# Reading a minibinder interface on a bacterial nucleotidyltransferase

A phenylalanine near the start of the target's chain presents its aromatic ring from a helix, amid hydrophobic side chains and beside a loop with exposed backbone groups. The target is a bacterial nucleotidyltransferase, possibly a single domain of it, and the binder was a 67-residue miniprotein.

Target sequence: MQEANLFLIFLDRLNKGKLSYMVTGSVASIIYGEPRMTHDIDLVLELHFENVQNFINLFPPEKFYCPPQEVIKAEIARETRGHFNIIHHKTGFKADIYPIGQDELHKWAMVKRQKVKIGSSDILIAPPEYVIIRKLQYFKEGGSTKHLRDINRMFEISGESIDKPALEQMIFKYDLLDEWKSSETIS

Starting binder sequence: MDIFELIRSLAILFVSILIGRGYSKKRIISVAKAYQKMFEDAGYKEEFKEVLKELTKIYLDALKKNQ

Predicted structure:
């Protein structure tokens, strides 16, 4: 009666490879907030040049579309905004991989990852403060109020687990006060 | 992509995480009902019955482990 879970296809392999990662994006906001649909999984991942081949070996070409080693090395070498995809052939399900790079927010969040257990598997999720800050940044860039509603649901559902002083410090650091005020006034 | 399997995977993932973090039965049921609506809106009302059995088994198994 065990059936494949689309999200664990990627996470179980990252765990087997003992890779340092955190789940972020829509899946993380669903975990802290309210149920909704999402179509992929977003992962911040720490990879070093010497580990790229071991990473690729976790995603064999018979089952996955994985970029060649040189593409992955180029993306992990970018200071910020490195990105590549892995796609599971059978289902079309996609993992969006964001190398940690030199992004200070990535580094802070990776230290603060939260472990959660799913059956016999553990998964690592980004701290809620990271998710909130990224959603405020996305709202600042694109104006989508969906991000603000996600934030409100996270406070409603998981508010007691949010480190509010740390969040406030980051709101000032990343110049997000206006966006934060917008999140407080919608409903 | 198979939309049934996507919704099922999300439901199992989310409910398993809530159970593992010790959320109340009321909260878990609320989430299961939200996914029930998603199954129904996508045309899988009858197929949700099997998913509900899966979610129930996950919950009951977690109760036995915590005893």
């Amino acid at each position: 009666m065990q059936e494949a879970n689309l999200f664990l296809i990627f996470l179980d392999r990252l765990n087997k490879g003992k890779l340092s990662y955190m789940v972020t994006g829509s899946v993380a906001s669903i975990i802290y907030g309210e149920p909704r649909m999402t179509h992929d999984i977003d992962l911040v991942l720490e990879l070093h040049f010497e580990n790229v081949q071991n990473f690729i070996n976790l995603f064999p070409p018979e089952k996955f579309y994985c970029p060649p080693q040189e593409v992955i090395k180029a993306e992990i070498a970018r200071e910020t905004r490195g990105h590549f995809n892995i796609i599971h052939h059978k289902t079309g399900f996609k993992a969006d991989i964001y190398p940690i790079g030199q992004d200070e927010l990535h580094k802070w969040a990776m230290v603060k990852r939260q472990k959660v257990k799913i059956g016999s598997s553990d998964i690592l999720i980004a701290p809620p403060e990271y998710v909130i800050i990224r959603k405020l940044q996305y709202f600042k860039e694109g104006g989508s109020t969906k991000h603000l509603r996600d934030i409100n649901r996270m406070f409603e559902i998981s508010g007691e687990s949010i480190d509010k002083p740390a969040l406030e410090q980051m709101i000032f650091k990343y110049d997000l006060l206006d966006e934060w005020k917008s999140s407080e006034t919608i409903s | 992509m198979d939309i049934f399997e996507l919704i099922r995977s999300l439901a199992i993932l989310f409910v398993s995480i809530l159970i593992g973090r010790g959320y109340s039965k009321k909260r878990i049921i609320s989430v299961a009902k939200a996914y029930q609506k998603m199954f129904e809106d996508a045309g899988y009302k009858e197929e949700f019955k099997e998913v509900l059995k899966e979610l129930t088994k996950i919950y009951l198994d977690a109760l036995k482990k915590n005893q």

All structures and binding effects here were computed, not measured, and may be mistaken.

The binder's first helix ran past target Phe7 toward Ile31 and Val116, while its second covered the target loop around Pro35. Each trial edited the best design so far.

## The first helix against target Phe7

Trial 1 combined Leu10Pro and Tyr35Phe, a step backward from the starting design in predicted binding. Binder Leu10 had touched target Phe7, Met37 and Thr38, whereas proline reached only Phe7. Binder Phe35 still rested on target Pro35. Proline disrupts helices, making it the likelier culprit, though neither edit was tested alone.

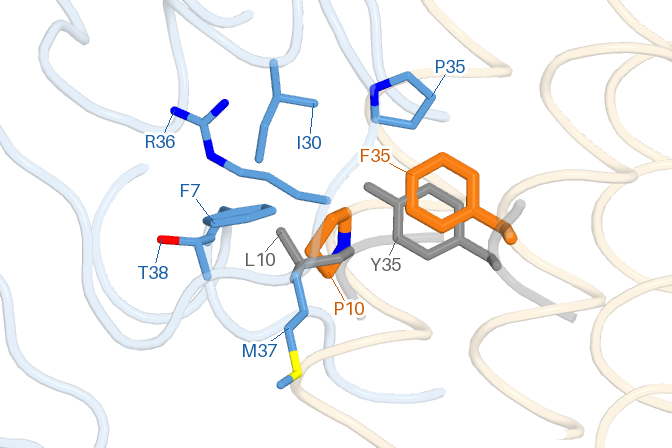
Leu10Pro and Tyr35Phe near target Phe7, Pro35 and Met37, with old side chains gray, new ones orange and target residues blue. Only one of the repeated predictions is pictured each time, with dashes for its possible hydrogen bonds; the text counts only contacts that most of the models share.

In trial 2, the Ser9Gln variant's modelled interaction lost strength. Binder Ser9 had nestled against target Asn5, Leu6 and Phe7, hydrogen bonding to Asn5 and the Leu6 backbone. Glutamine kept only the contacts with target Leu6, suggesting that a longer side chain fitted this corner poorly.

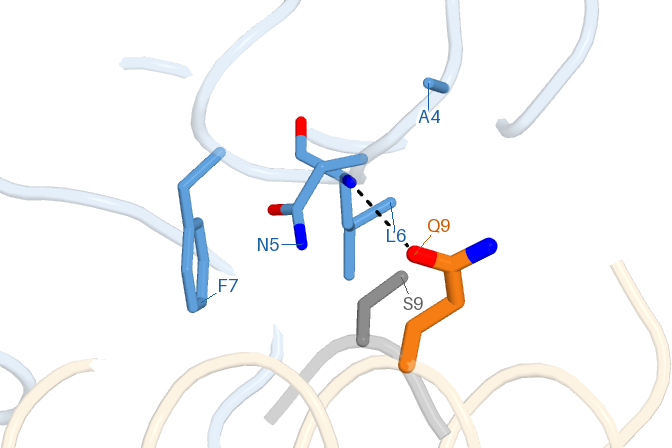
Ser9Gln beside target Asn5, Leu6 and Phe7.

Trial 3, Ser9Tyr with Arg27Leu, was predicted to underperform the starting design by far. Binder Arg27, on the second helix, had bonded to the target's Gly33 backbone, which a leucine side chain cannot do. The variant could not be placed reliably on the target, so no new contacts explained the loss.

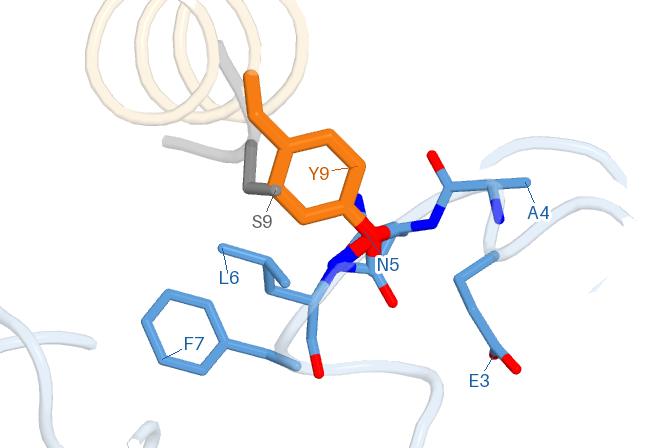
Ser9Tyr beside target Ala4, Asn5, Leu6 and Phe7.

In trial 4, Leu10Arg was a large step backward in predicted binding. Again, no trustworthy bound arrangement emerged. Putting a long, charged side chain by hydrophobic target Phe7 and Met37 was plausibly costly.

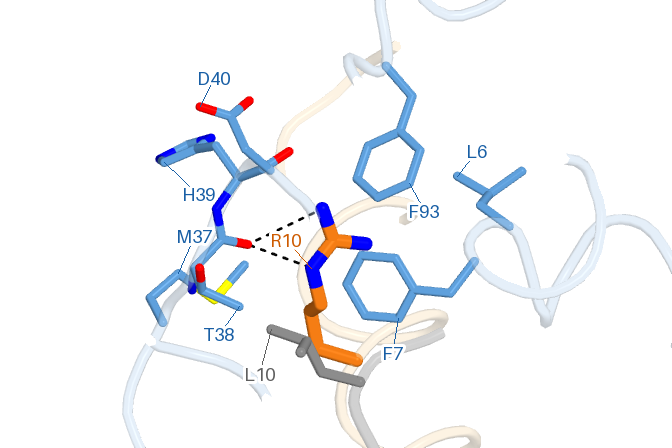
Leu10Arg among target Phe7, Met37, Thr38 and His39.

## The patch around target Ile31

In trial 5, the Arg21Met variant's modelled interaction gained greatly in strength, making it the best design so far. Binder Arg21 had hydrogen bonded to target Gln114 and touched Val116. Methionine gave up the bond but lay against both residues, plus target Ile31 and Tyr32. A flexible, nonpolar chain probably suited this largely hydrophobic patch better than a charge. Binder Tyr23 also gained a hydrogen bond to target Ser158, and binder Arg27 one to the target's Ile30 backbone.

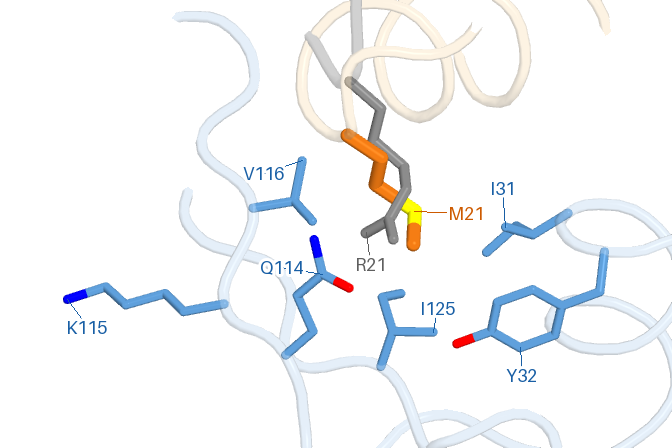
Arg21Met among target Ile31, Tyr32, Gln114 and Val116.

Trial 6, Leu18Tyr, was predicted to underperform that design. Tyrosine kept leucine's contact with target Ile31 and added hydrogen bonds to the backbone of Ile30, Ile31 and Gly33. However, binder Arg27 lost its bonds to the first two, and binder Met21 left target Tyr32. The new bonds may have partly displaced existing ones.

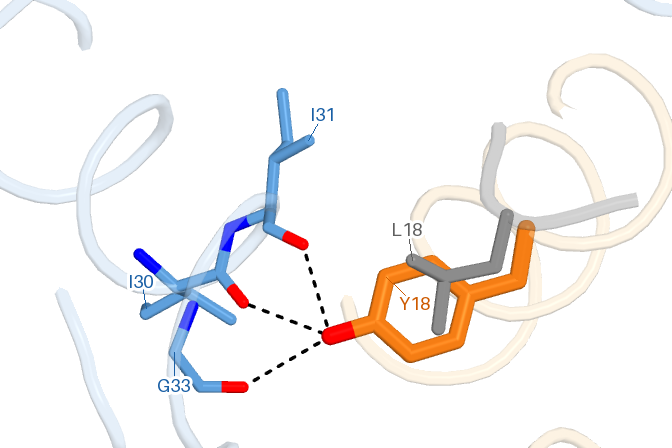
Leu18Tyr beside target Ile30, Ile31 and Gly33.

Trial 7 paired Glu5Leu with Phe14Leu, an improvement in predicted binding, and both were carried forward with Arg21Met. Binder Glu5 had only grazed target Leu6, whereas leucine settled against it. Binder Leu14 held target Ile30 and Ile31 but lost phenylalanine's reach to Val27. Extra hydrophobic contact at position 5 or an easier fit at 14 could have helped, but the trial did not separate them.

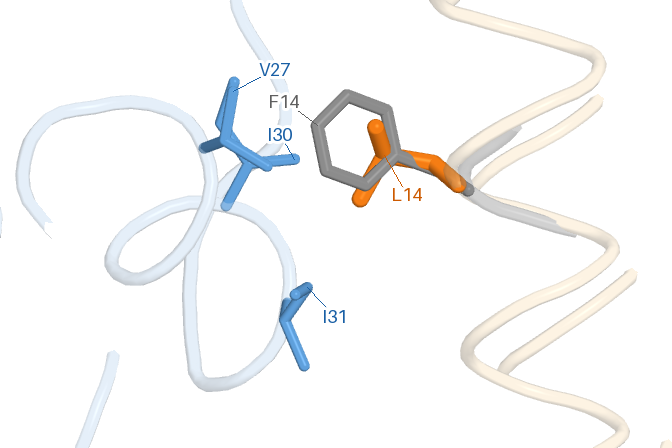
Phe14Leu beside target Val27, Ile30 and Ile31.

In trial 8, with Ser9Trp and Met21Trp, the modelled interaction was far weaker than that of the best design so far. Binder Trp21 added contacts with target Gln114, Ile125 and the Lys115 backbone. Binder Trp9 reached target Ala4 but lacked serine's bond to the backbone of target Leu6, a residue that binder Leu5 and Leu6 also stopped touching. Either bulky ring may have disturbed the surrounding fit.

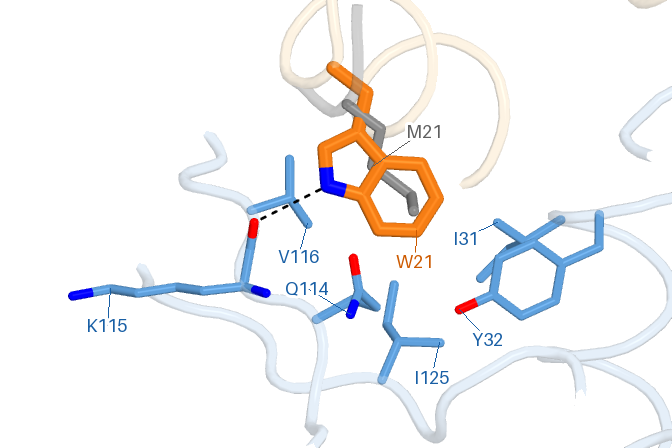
Met21Trp among target Tyr32, Gln114, Lys115, Val116 and Ile125.

## Between target Phe7, Met37 and Phe93

Trial 9, Leu10Gln, was predicted to roughly match the best design so far and was not kept. Glutamine stayed on target Phe7 and traded leucine's packing against Met37 and Thr38 for hydrogen bonds to the Arg36 and Thr38 backbone. Those bonds may have repaid the cost of taking a polar group out of water.

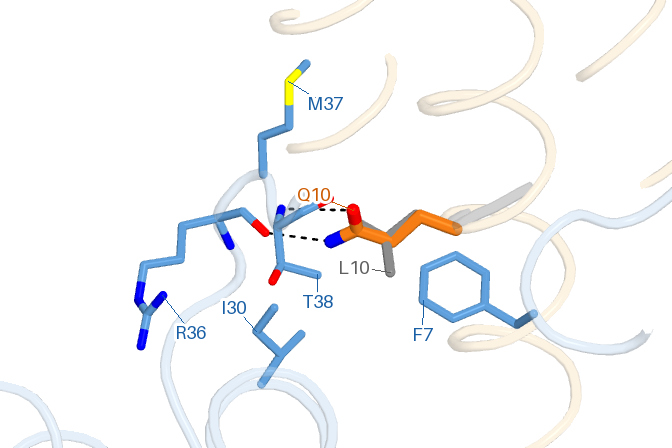
Leu10Gln near target Phe7, Arg36 and Thr38.

In trial 10, Leu6Phe with Tyr23Leu was a step backward in predicted binding. Binder Phe6 retained most of leucine's partners but lost target Phe7. In the binder's loop, Leu23 could not replace tyrosine's hydrogen bond to target Ser158 and found no lasting contact. Either loss could have mattered.

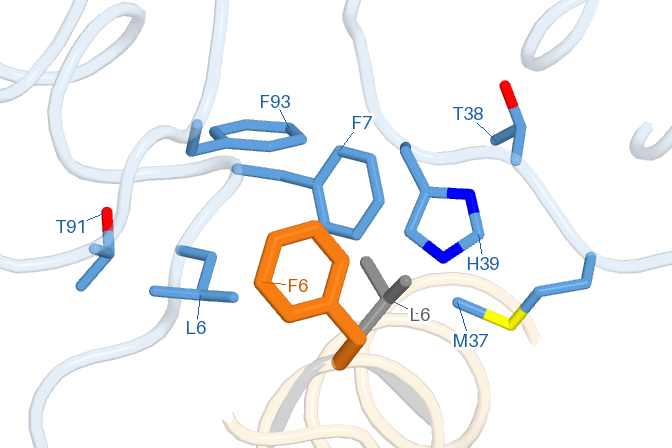
Leu6Phe among target Leu6, Phe7, Met37, His39 and Phe93.

In trial 11, with Leu10Gln and Leu13Phe, the modelled interaction kept about the same strength, and neither edit was retained. Glutamine repeated its backbone bonds. Binder Leu13 had touched only target Phe7, while phenylalanine also reached Leu8, Leu11, Ile118 and Ile123. Since Leu10Gln alone was neutral too, the wider contact apparently added little, for reasons the contacts did not reveal.

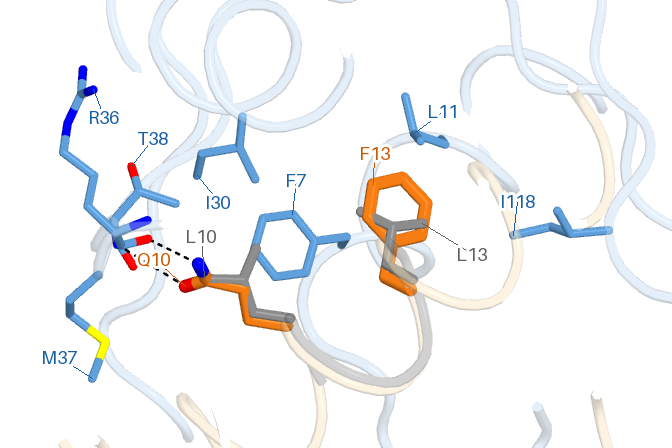
Leu13Phe and Leu10Gln near target Phe7, Leu11, Thr38 and Ile118.

Trial 12, Met1Val with Ser9Leu, was predicted to fall far short of the best design so far. Binder Val1 kept methionine's contact with target Phe93 and added a backbone hydrogen bond with Thr91. Binder Leu9 touched target Leu6 and Phe93 but lost both of serine's hydrogen bonds. Trial 2 pointed toward position 9 as the cause, without clearing Met1Val.

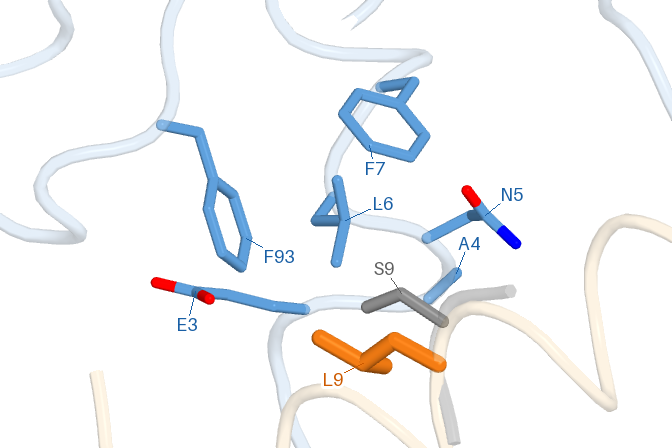
Ser9Leu near target Asn5, Leu6, Phe7 and Phe93.

## The target's Pro35 loop and its flanks

In trial 13, Tyr35Arg was a large step backward in predicted binding. Arginine preserved tyrosine's hydrogen bond to the target's Arg36 backbone but lost its contact with target Pro35, as did binder Val31. Bringing a positive charge near target Arg36 may have been the greater problem.

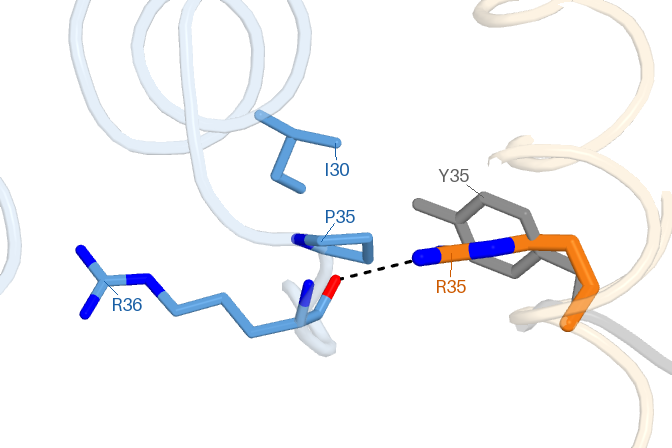
Tyr35Arg beside target Ile30, Pro35 and Arg36.

In trial 14, with Leu6Arg and Ser9Leu, the modelled interaction weakened sharply. Binder Leu6 had sat among target Leu6, Phe7, Met37, His39 and Phe93, whereas arginine merely brushed Met37 and His39. Binder Leu9 again lacked serine's hydrogen bonds. A charge probably suited this greasy pocket poorly, but Ser9Leu had already accompanied a large loss without it.

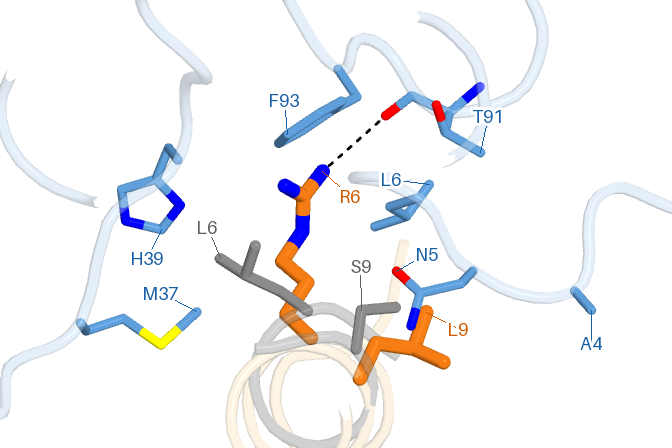
Leu6Arg and Ser9Leu near target Leu6, Met37, His39 and Phe93.

Trial 15, Leu10Ala, was predicted to perform about as well as the best design so far and was not kept. Alanine touched only target Phe7, so leucine's reach to Met37 and Thr38 seemed dispensable. Binder Val31 and Tyr35 also left target Pro35, suggesting that those same losses could not alone explain trial 13.

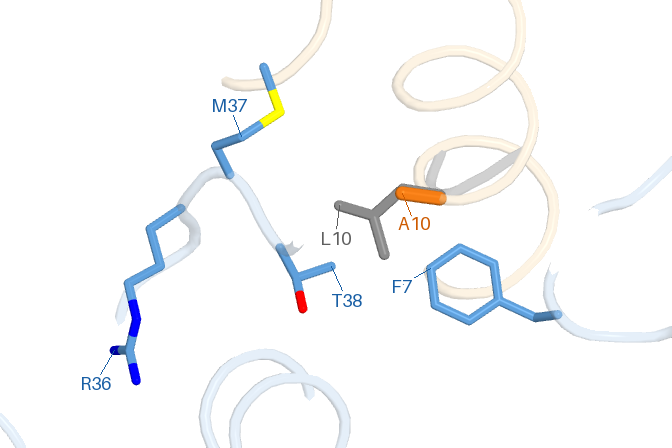
Leu10Ala near target Phe7, Met37 and Thr38.

In trial 16, Ile17Val with Leu18Tyr was neither a gain nor a loss in predicted binding, and was set aside. Binder Val17 kept target Ile31 and Ile118 and added Ile123. Binder Tyr18 bonded to the target's Ile31 backbone, while binder Tyr23 and Arg27 each lost a hydrogen bond. Valine may have offset the penalty seen in trial 6, but the underlying design had also changed since then.

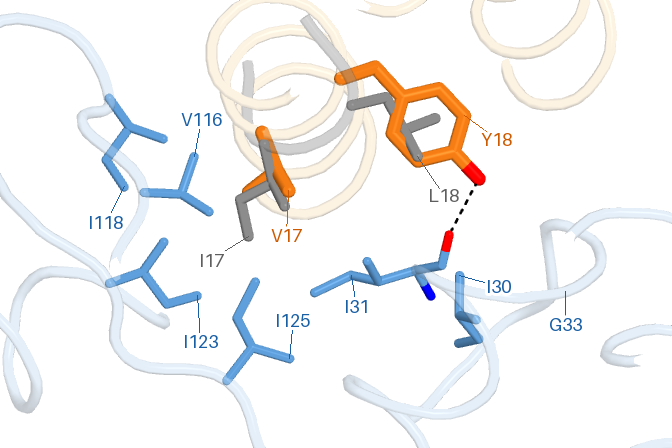
Ile17Val and Leu18Tyr near target Ile30, Ile31, Ile118 and Ile123.

## The whole interface

The best design overall came from trial 7. It carried Glu5Leu, Phe14Leu and Arg21Met, and was predicted to bind far better than the start, with a confidently modelled interface.

Final binder sequence: MDIFLLIRSLAILLVSILIGMGYSKKRIISVAKAYQKMFEDAGYKEEFKEVLKELTKIYLDALKKNQ

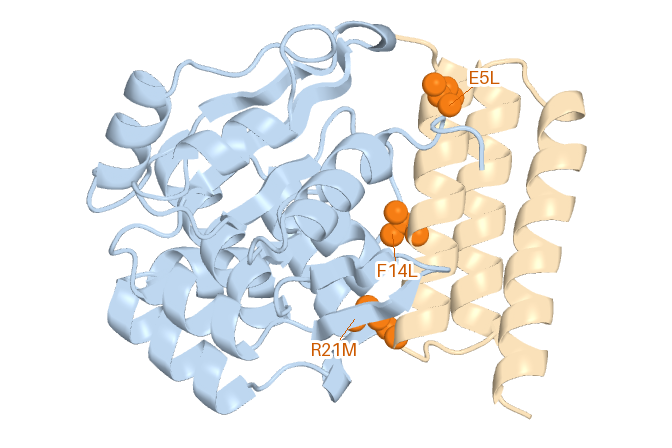
The final complex, with the target pale blue, the binder pale orange and side chains that differ from the start as orange spheres.

The predictions favor a first helix with a hydrophobic face of moderately sized side chains. The clearest preference is methionine at binder position 21, against target Ile31, Tyr32 and Val116. Leucines at binder positions 5 and 14 are favored as a pair, and leucine at 6 appears to suit the pocket by target Phe93, though it was never changed alone. Binder position 9 favors a small, hydrogen-bonding serine, and position 35 favors tyrosine over arginine against target Pro35. Binder Tyr23 and Arg27 supply hydrogen bonds that seem worth preserving, while position 10 accepts leucine, glutamine or alanine.

The predictions argue against larger residues at binder position 9 and arginine at 10 or 35. On weaker evidence from paired edits, they also discourage proline at 10, arginine at 6 and tryptophan at 21. Added contacts alone did not ensure better predicted binding, so an edit is best judged together with what its neighbors lose.